Scientist: The target is a Cro/C1-type HTH DNA-binding domain-containing protein from Nocardia.

Target sequence: MVLRMDHLDEMVAKRVQHVLAKRGVALNDLVKHTGMPAAVLRRRLAAQGSFTLCELARIAAFAGCRTAELIPQTGRR

Starting nanobody, numbered sequentially: QVQLQESGGGSVQAGGSLKLSCAASGRTLSSYAMGWFRQAPGQDREFVATIKWDGDTIYADSVKGRFTISRDNAKNTGYLQMNSLKPEDTAVYYCAAGSDFPSILLDIGVYWGQGTQVTVSS

Co-folded model of the target and the binder:
Amino acid sequence: MVLRMDHLDEMVAKRVQHVLAKRGVALNDLVKHTGMPAAVLRRRLAAQGSFTLCELARIAAFAGCRTAELIPQTGRR
Amino acid sequence: QVQLQESGGGSVQAGGSLKLSCAASGRTLSSYAMGWFRQAPGQDREFVATIKWDGDTIYADSVKGRFTISRDNAKNTGYLQMNSLKPEDTAVYYCAAGSDFPSILLDIGVYWGQGTQVTVSS
């Protein structure tokens, strides 16, 4: 299976949203504890640009999960 | 178009209780998540609680066990029961409506109310 970049960005954004919602993390908490500007986070969460690995690692560290949980699995339908 | 109007704010002594209401107009809230945020002077707006159409809830840690969010879809109204109030709960409380929990928590496509003041004196 070949993933297009916009599909991958959408899958990552949805996983990040899911993990954050499950842990009750609000946008302001994420801004404060990751140091990422709100405008950047809104764009990433709307799949308007790709999260960097560093951004995902900072989010995962704050959310208390592994960075791999934010990355979609490939090789499946 | 959704318009939200908060009510029920006021002054109370520490340990007291208040119940906030959020009436929606323009559309029913039966398929929306509703939430409450608050903003103290000189601070950023912070998440308090949210409730989905199916009754599921999420609370900020600072209010768990003291605040209860609820909704009455027949009245198109959400509520926040605030018990055991503390001076640090003093803030303007804002109602929010969005499509789901991520929308409320992450401020994605959210409708906001105008706010109601809650003051808790010691």

All structures and outcomes here come from comparing computed models, not from measurement.

In the first round, what does D107E do to predicted affinity for the target?

Colleague: It raises it, so this becomes the current lead. Asp107, in the binder's CDR3, forms a salt bridge with the target's Arg42. Glutamate keeps that bridge and also rests against the target's Leu27. Its extra methylene probably supplies nonpolar contact while preserving the charge pairing.

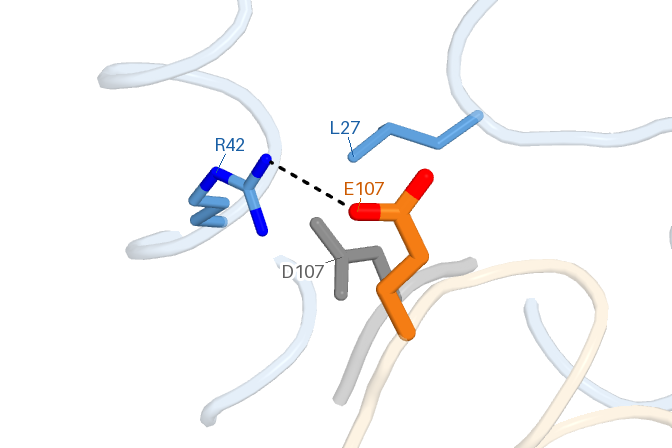
D107E beside the target's Leu27 and Arg42, with the old side chain gray, the new one orange and target residues blue. These views use one predicted model apiece and draw its polar contacts as dashes; only those that persist from model to model count as bonds in the text.

Scientist: After P102T, does predicted binding go down?

Colleague: No, it goes up, and the change is kept. In the current lead, Pro102 of CDR3 touches the target's Ala21, while threonine touches both Ala21 and Gln17. Threonine is still compact but frees the backbone from proline's ring, which may help the loop settle against this helix.

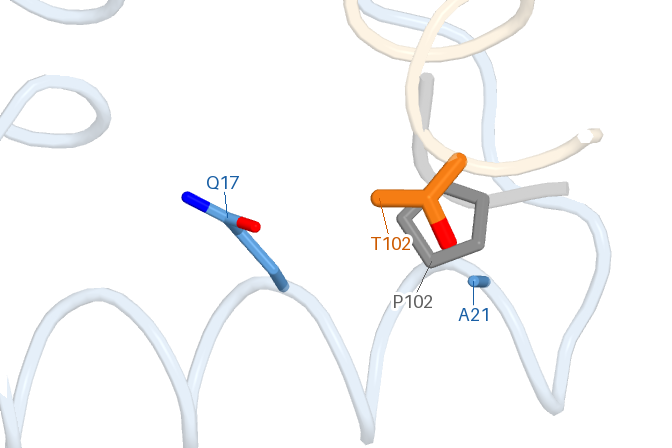
P102T with the target's Gln17 and Ala21.

Scientist: Suppose I say I108W would impair recognition of the target. True?

Colleague: True, in the prediction, so Ile108 stays. This CDR3 residue lies against the target's Gln17, and tryptophan extends the contact to the target's Leu45 and Ala46. Elsewhere, the binder's Ile58 reaches the target's Gly24, and the binder's Arg45 is no longer near the like-charged Arg42. However, the binder's Phe47 loses a backbone hydrogen bond to the target's Asn28, and Thr102 leaves Ala21. The bulky ring may shift the binder at a net cost.

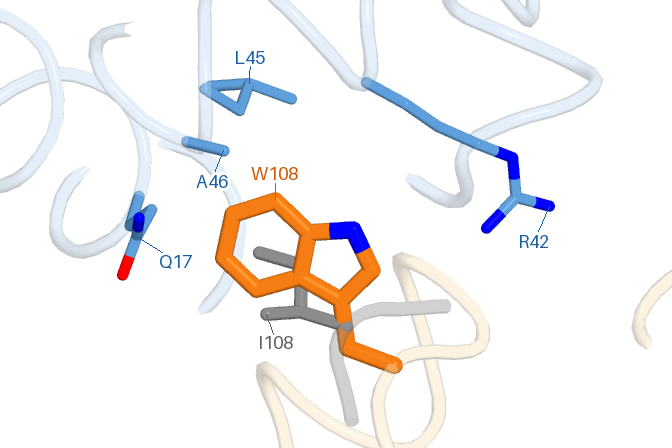
I108W with the target's Gln17, Arg42, Leu45 and Ala46.

Scientist: Which way does modelled binding move with I108G?

Colleague: Sharply downward. Isoleucine's contact with the target's Gln17 disappears, and glycine makes no lasting contact of its own. It may also loosen the loop. Taken with tryptophan, this suggests the position suits a medium-sized hydrophobic side chain.

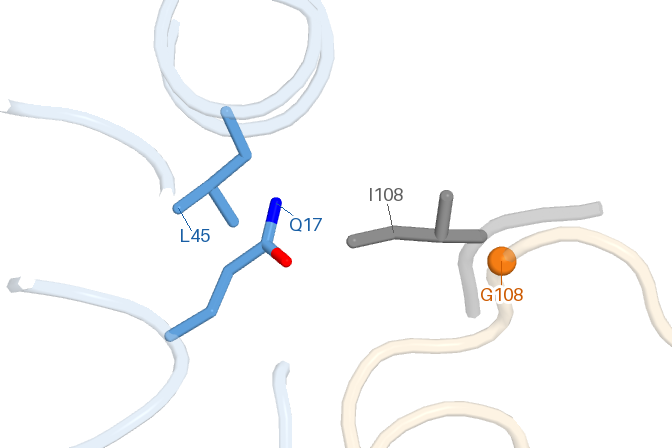
I108G with the target's Gln17 and Leu45.

Scientist: Following T102Y, how does the binder compare with the current lead?

Colleague: It is predicted to bind far worse, so Thr102 remains. Tyrosine touches the target's Gln17 and Ala21 just as threonine does, so the contacts don't explain the drop. A large ring may simply be hard to accommodate against this helix.

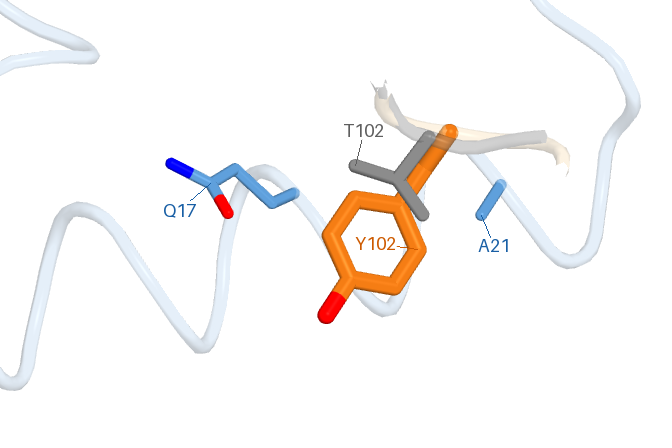
T102Y with the target's Gln17 and Ala21.

Scientist: What does L106F do to the expected affinity?

Colleague: It raises it, and the change joins the current lead. Both side chains at this CDR3 position nestle against the target's Gln17, Leu20 and Leu45. The neighbours adjust: the binder's Leu105 gains Ala21 and gives up Gly24 and Val25, while Thr102 loses Ala21. My inference is that the broad, nonpolar ring fits this largely hydrophobic patch more fully.

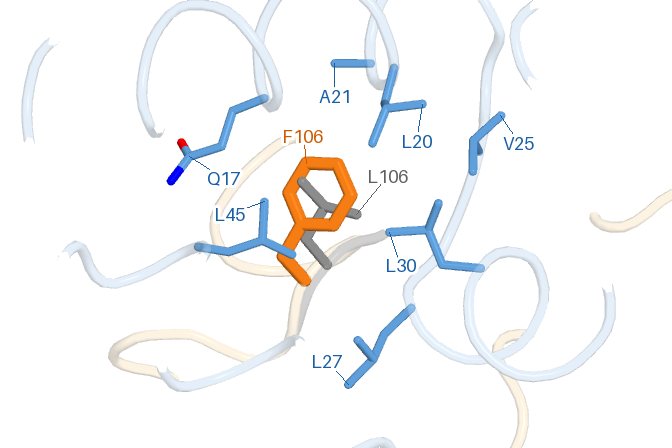
L106F with the target residues around it, including Gln17, Leu20 and Leu45.

Scientist: Does predicted binding fall after I58V?

Colleague: Yes, steeply, so Ile58 stays. In the current lead, this CDR2 residue sits against Gly24 in a target loop. Valine, one carbon shorter, only grazes it. Glycine has no side chain to meet the binder halfway, so isoleucine's reach probably matters.

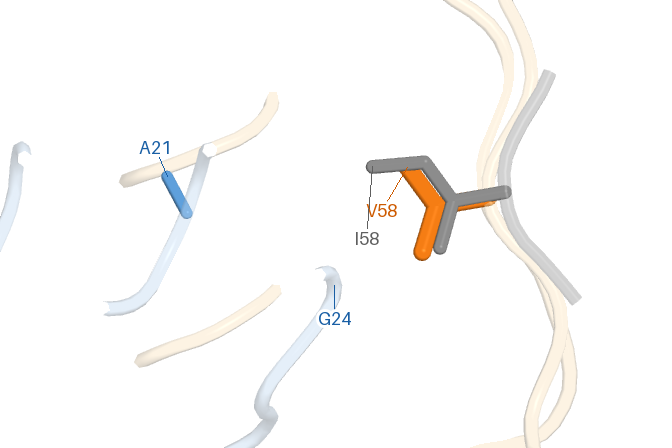
I58V with the target's Ala21 and Gly24.

Scientist: Would F106H impair recognition?

Colleague: Yes, severely, according to the model. Histidine keeps phenylalanine's contacts with the target's Gln17, Leu20 and Leu45, and adds a hydrogen bond to the backbone of Val25. The binder's Leu105 also regains Gly24. Those additions don't rescue it, perhaps because burying a polar ring beside leucines costs more than the bond repays.

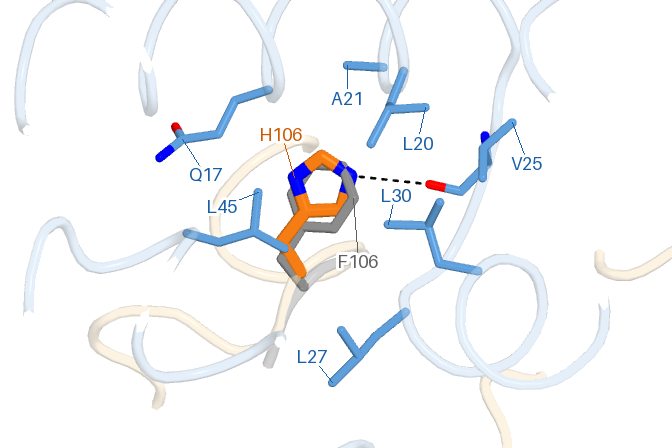
F106H with the target's Gln17, Leu20, Val25, Leu45 and nearby residues.

Scientist: In which direction does E107D, restoring the original residue, move computed binding?

Colleague: Downward, by a large margin, so Glu107 is retained. Aspartate still pairs with the target's Arg42 but loses Leu27. The backbone hydrogen bond to the target's Asn28 also passes from the binder's Phe47 to its Arg45. This agrees with the first round: length appears to matter as well as charge.

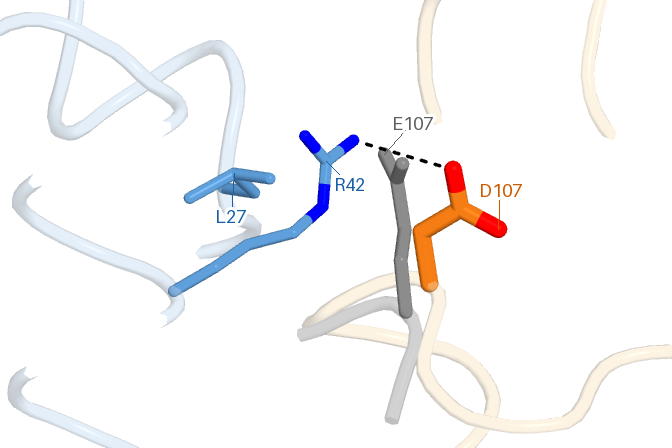
E107D with the target's Leu27 and Arg42.

Scientist: How does F106V compare with the current lead?

Colleague: Its predicted binding is much weaker. Valine still touches the target's Gln17 and Leu45 but no longer reaches Leu20. The binder's Thr102 recovers Ala21, and Leu105 recovers Gly24 and Val25, without making up the difference. Being hydrophobic seems insufficient if the side chain falls short of Leu20.

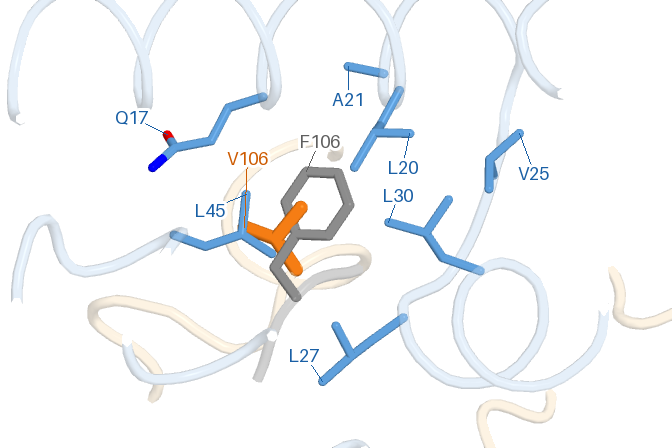
F106V with the target's Gln17, Leu20, Leu45 and surrounding residues.

Scientist: What does L105I do to modelled affinity?

Colleague: It lowers it greatly. Leu105 in CDR3 touches the target's Ala21 and Ala26, and its backbone hydrogen-bonds to the backbone of Leu27. Isoleucine keeps only Ala26. The binder's Phe106 picks up Leu27, and the bond to the target's Asn28 again moves from the binder's Phe47 to its Arg45. Branching next to the backbone may disturb the geometry needed for the main chains to pair.

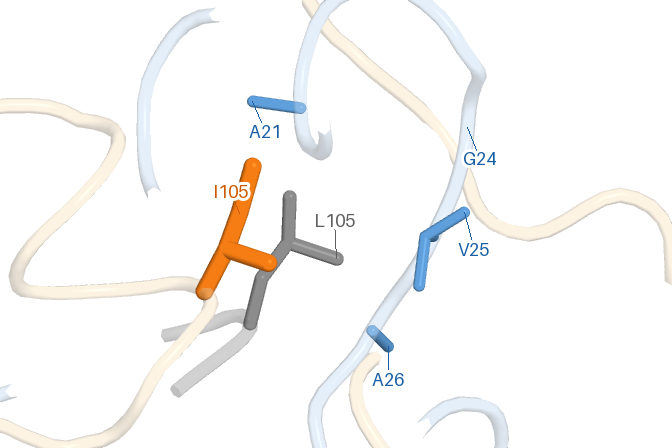
L105I with the target's Ala21, Gly24, Val25 and Ala26.

Scientist: And after L105F, does predicted binding go down?

Colleague: Yes, a long way, so Leu105 stays. The model cannot place this variant reliably, so I can't say what becomes of leucine's contacts with the target's Ala21, Ala26 and Leu27. With both an isomer and a larger ring faring badly, the site plausibly depends on leucine's particular shape.

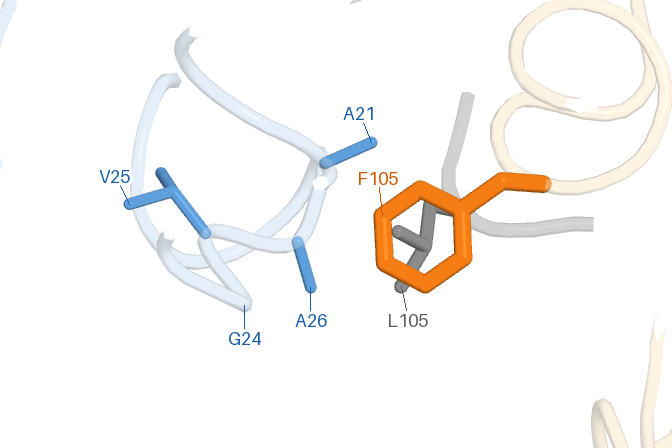
L105F with the target's Ala21, Gly24, Val25 and Ala26.

Scientist: Is it true that F106R would impair recognition?

Colleague: True, it is predicted to be badly impaired. No trustworthy bound arrangement emerges, so there are no new contacts to interpret. Putting a positive charge where phenylalanine meets the target's Leu20 and Leu45 would probably be costly, since leucines cannot replace the water around it.

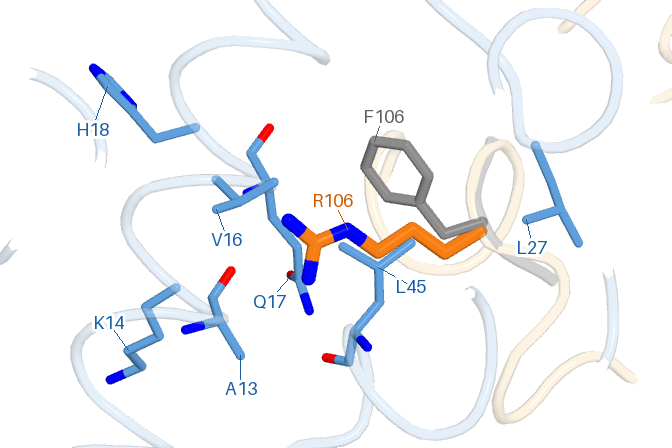
F106R laid onto the earlier design's pose, with target residues including Gln17, Leu27 and Leu45.

Scientist: Which way does predicted binding go with F106A?

Colleague: Downward, and Phe106 remains. Alanine keeps the target's Gln17 but loses Leu20 and Leu45, while the binder's Leu105 trades Ala21 for Gly24 and Val25. Leaving the hydrophobic patch uncovered is the likely cost. Yet the drop is smaller than with valine, which the contacts don't explain, so size alone cannot rank these residues.

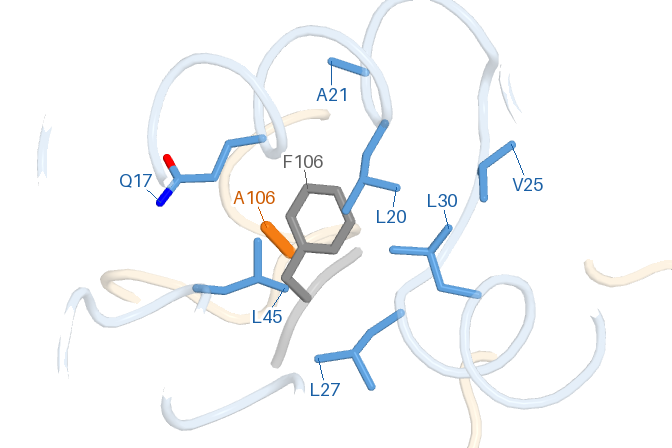
F106A with the target's Gln17, Leu20, Leu45 and neighbouring residues.

Scientist: Following E107W, how does the binder stand against the current lead?

Colleague: It is expected to bind far worse. Its position on the target is too uncertain to read contacts from. Glutamate offers a negative charge to the target's Arg42 and a slim chain to Leu27. Tryptophan removes the charge and adds bulk, and either could be responsible.

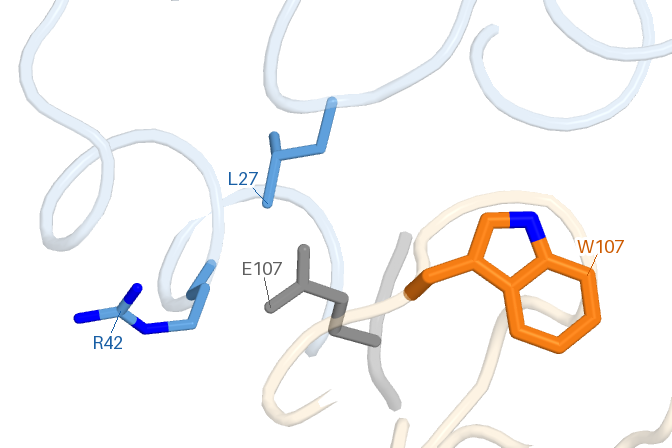
E107W with the target's Leu27 and Arg42.

Scientist: What does F106Q do to predicted affinity?

Colleague: It lowers it sharply, and the current lead is unchanged. The model finds no dependable placement to compare with phenylalanine's seat on the target's Gln17, Leu20 and Leu45. Glutamine is uncharged but polar, so together with histidine and arginine it suggests that this patch tolerates polar groups poorly.

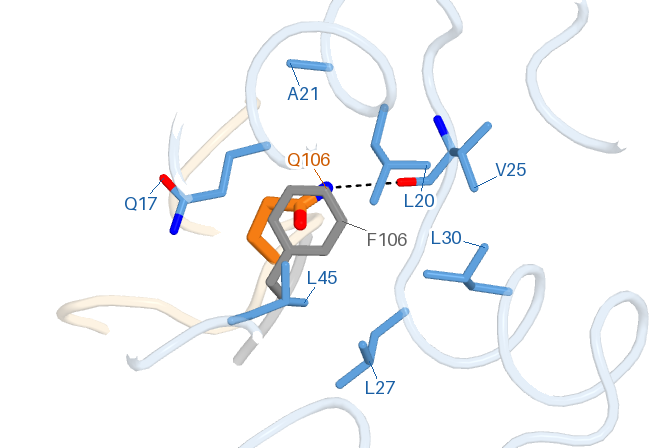
F106Q with the target's Gln17, Leu20, Leu45 and the residues around them.

Scientist: Which design is best overall?

Colleague: The one carrying P102T+L106F+D107E. It is predicted to bind far better than the starting nanobody, though its modelled interface is only moderately certain.

Its sequence is: QVQLQESGGGSVQAGGSLKLSCAASGRTLSSYAMGWFRQAPGQDREFVATIKWDGDTIYADSVKGRFTISRDNAKNTGYLQMNSLKPEDTAVYYCAAGSDFTSILFEIGVYWGQGTQVTVSS

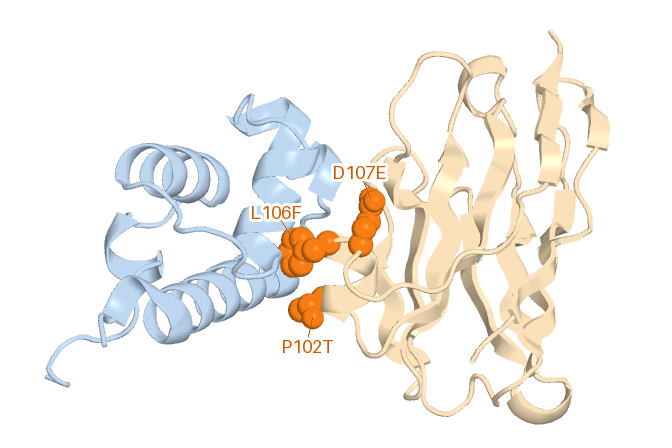
The whole final complex, with the target pale blue, the binder pale orange and side chains that differ from the start shown as orange spheres.

Scientist: So what does this target want from a binder?

Colleague: The predictions favor a closely fitted CDR3. At binder position 106, they favor a large nonpolar residue against the target's Gln17, Leu20 and Leu45, with phenylalanine ahead of leucine. At 105, they favor leucine, touching Ala21 and Ala26 and pairing its backbone with Leu27. At 107, glutamate both bridges to Arg42 and reaches Leu27. Compact threonine suits 102, beside Gln17, and medium-sized isoleucine suits 108, which ends up against the target's Leu45.

Outside CDR3, they favor keeping the binder's Ile58 long enough to meet Gly24. The framework's Glu46 and Phe47 also meet the target's Asn28, with Phe47 touching Ala26, though no round tests them.

They disfavor polar, charged or small residues at 106, aromatic rings at 102, 105, 107 and 108, isoleucine at 105, and shortened side chains at 58, 107 and 108. In these models, extra contacts do not guarantee a gain, and fitting shape and chemistry to each site appears to matter more.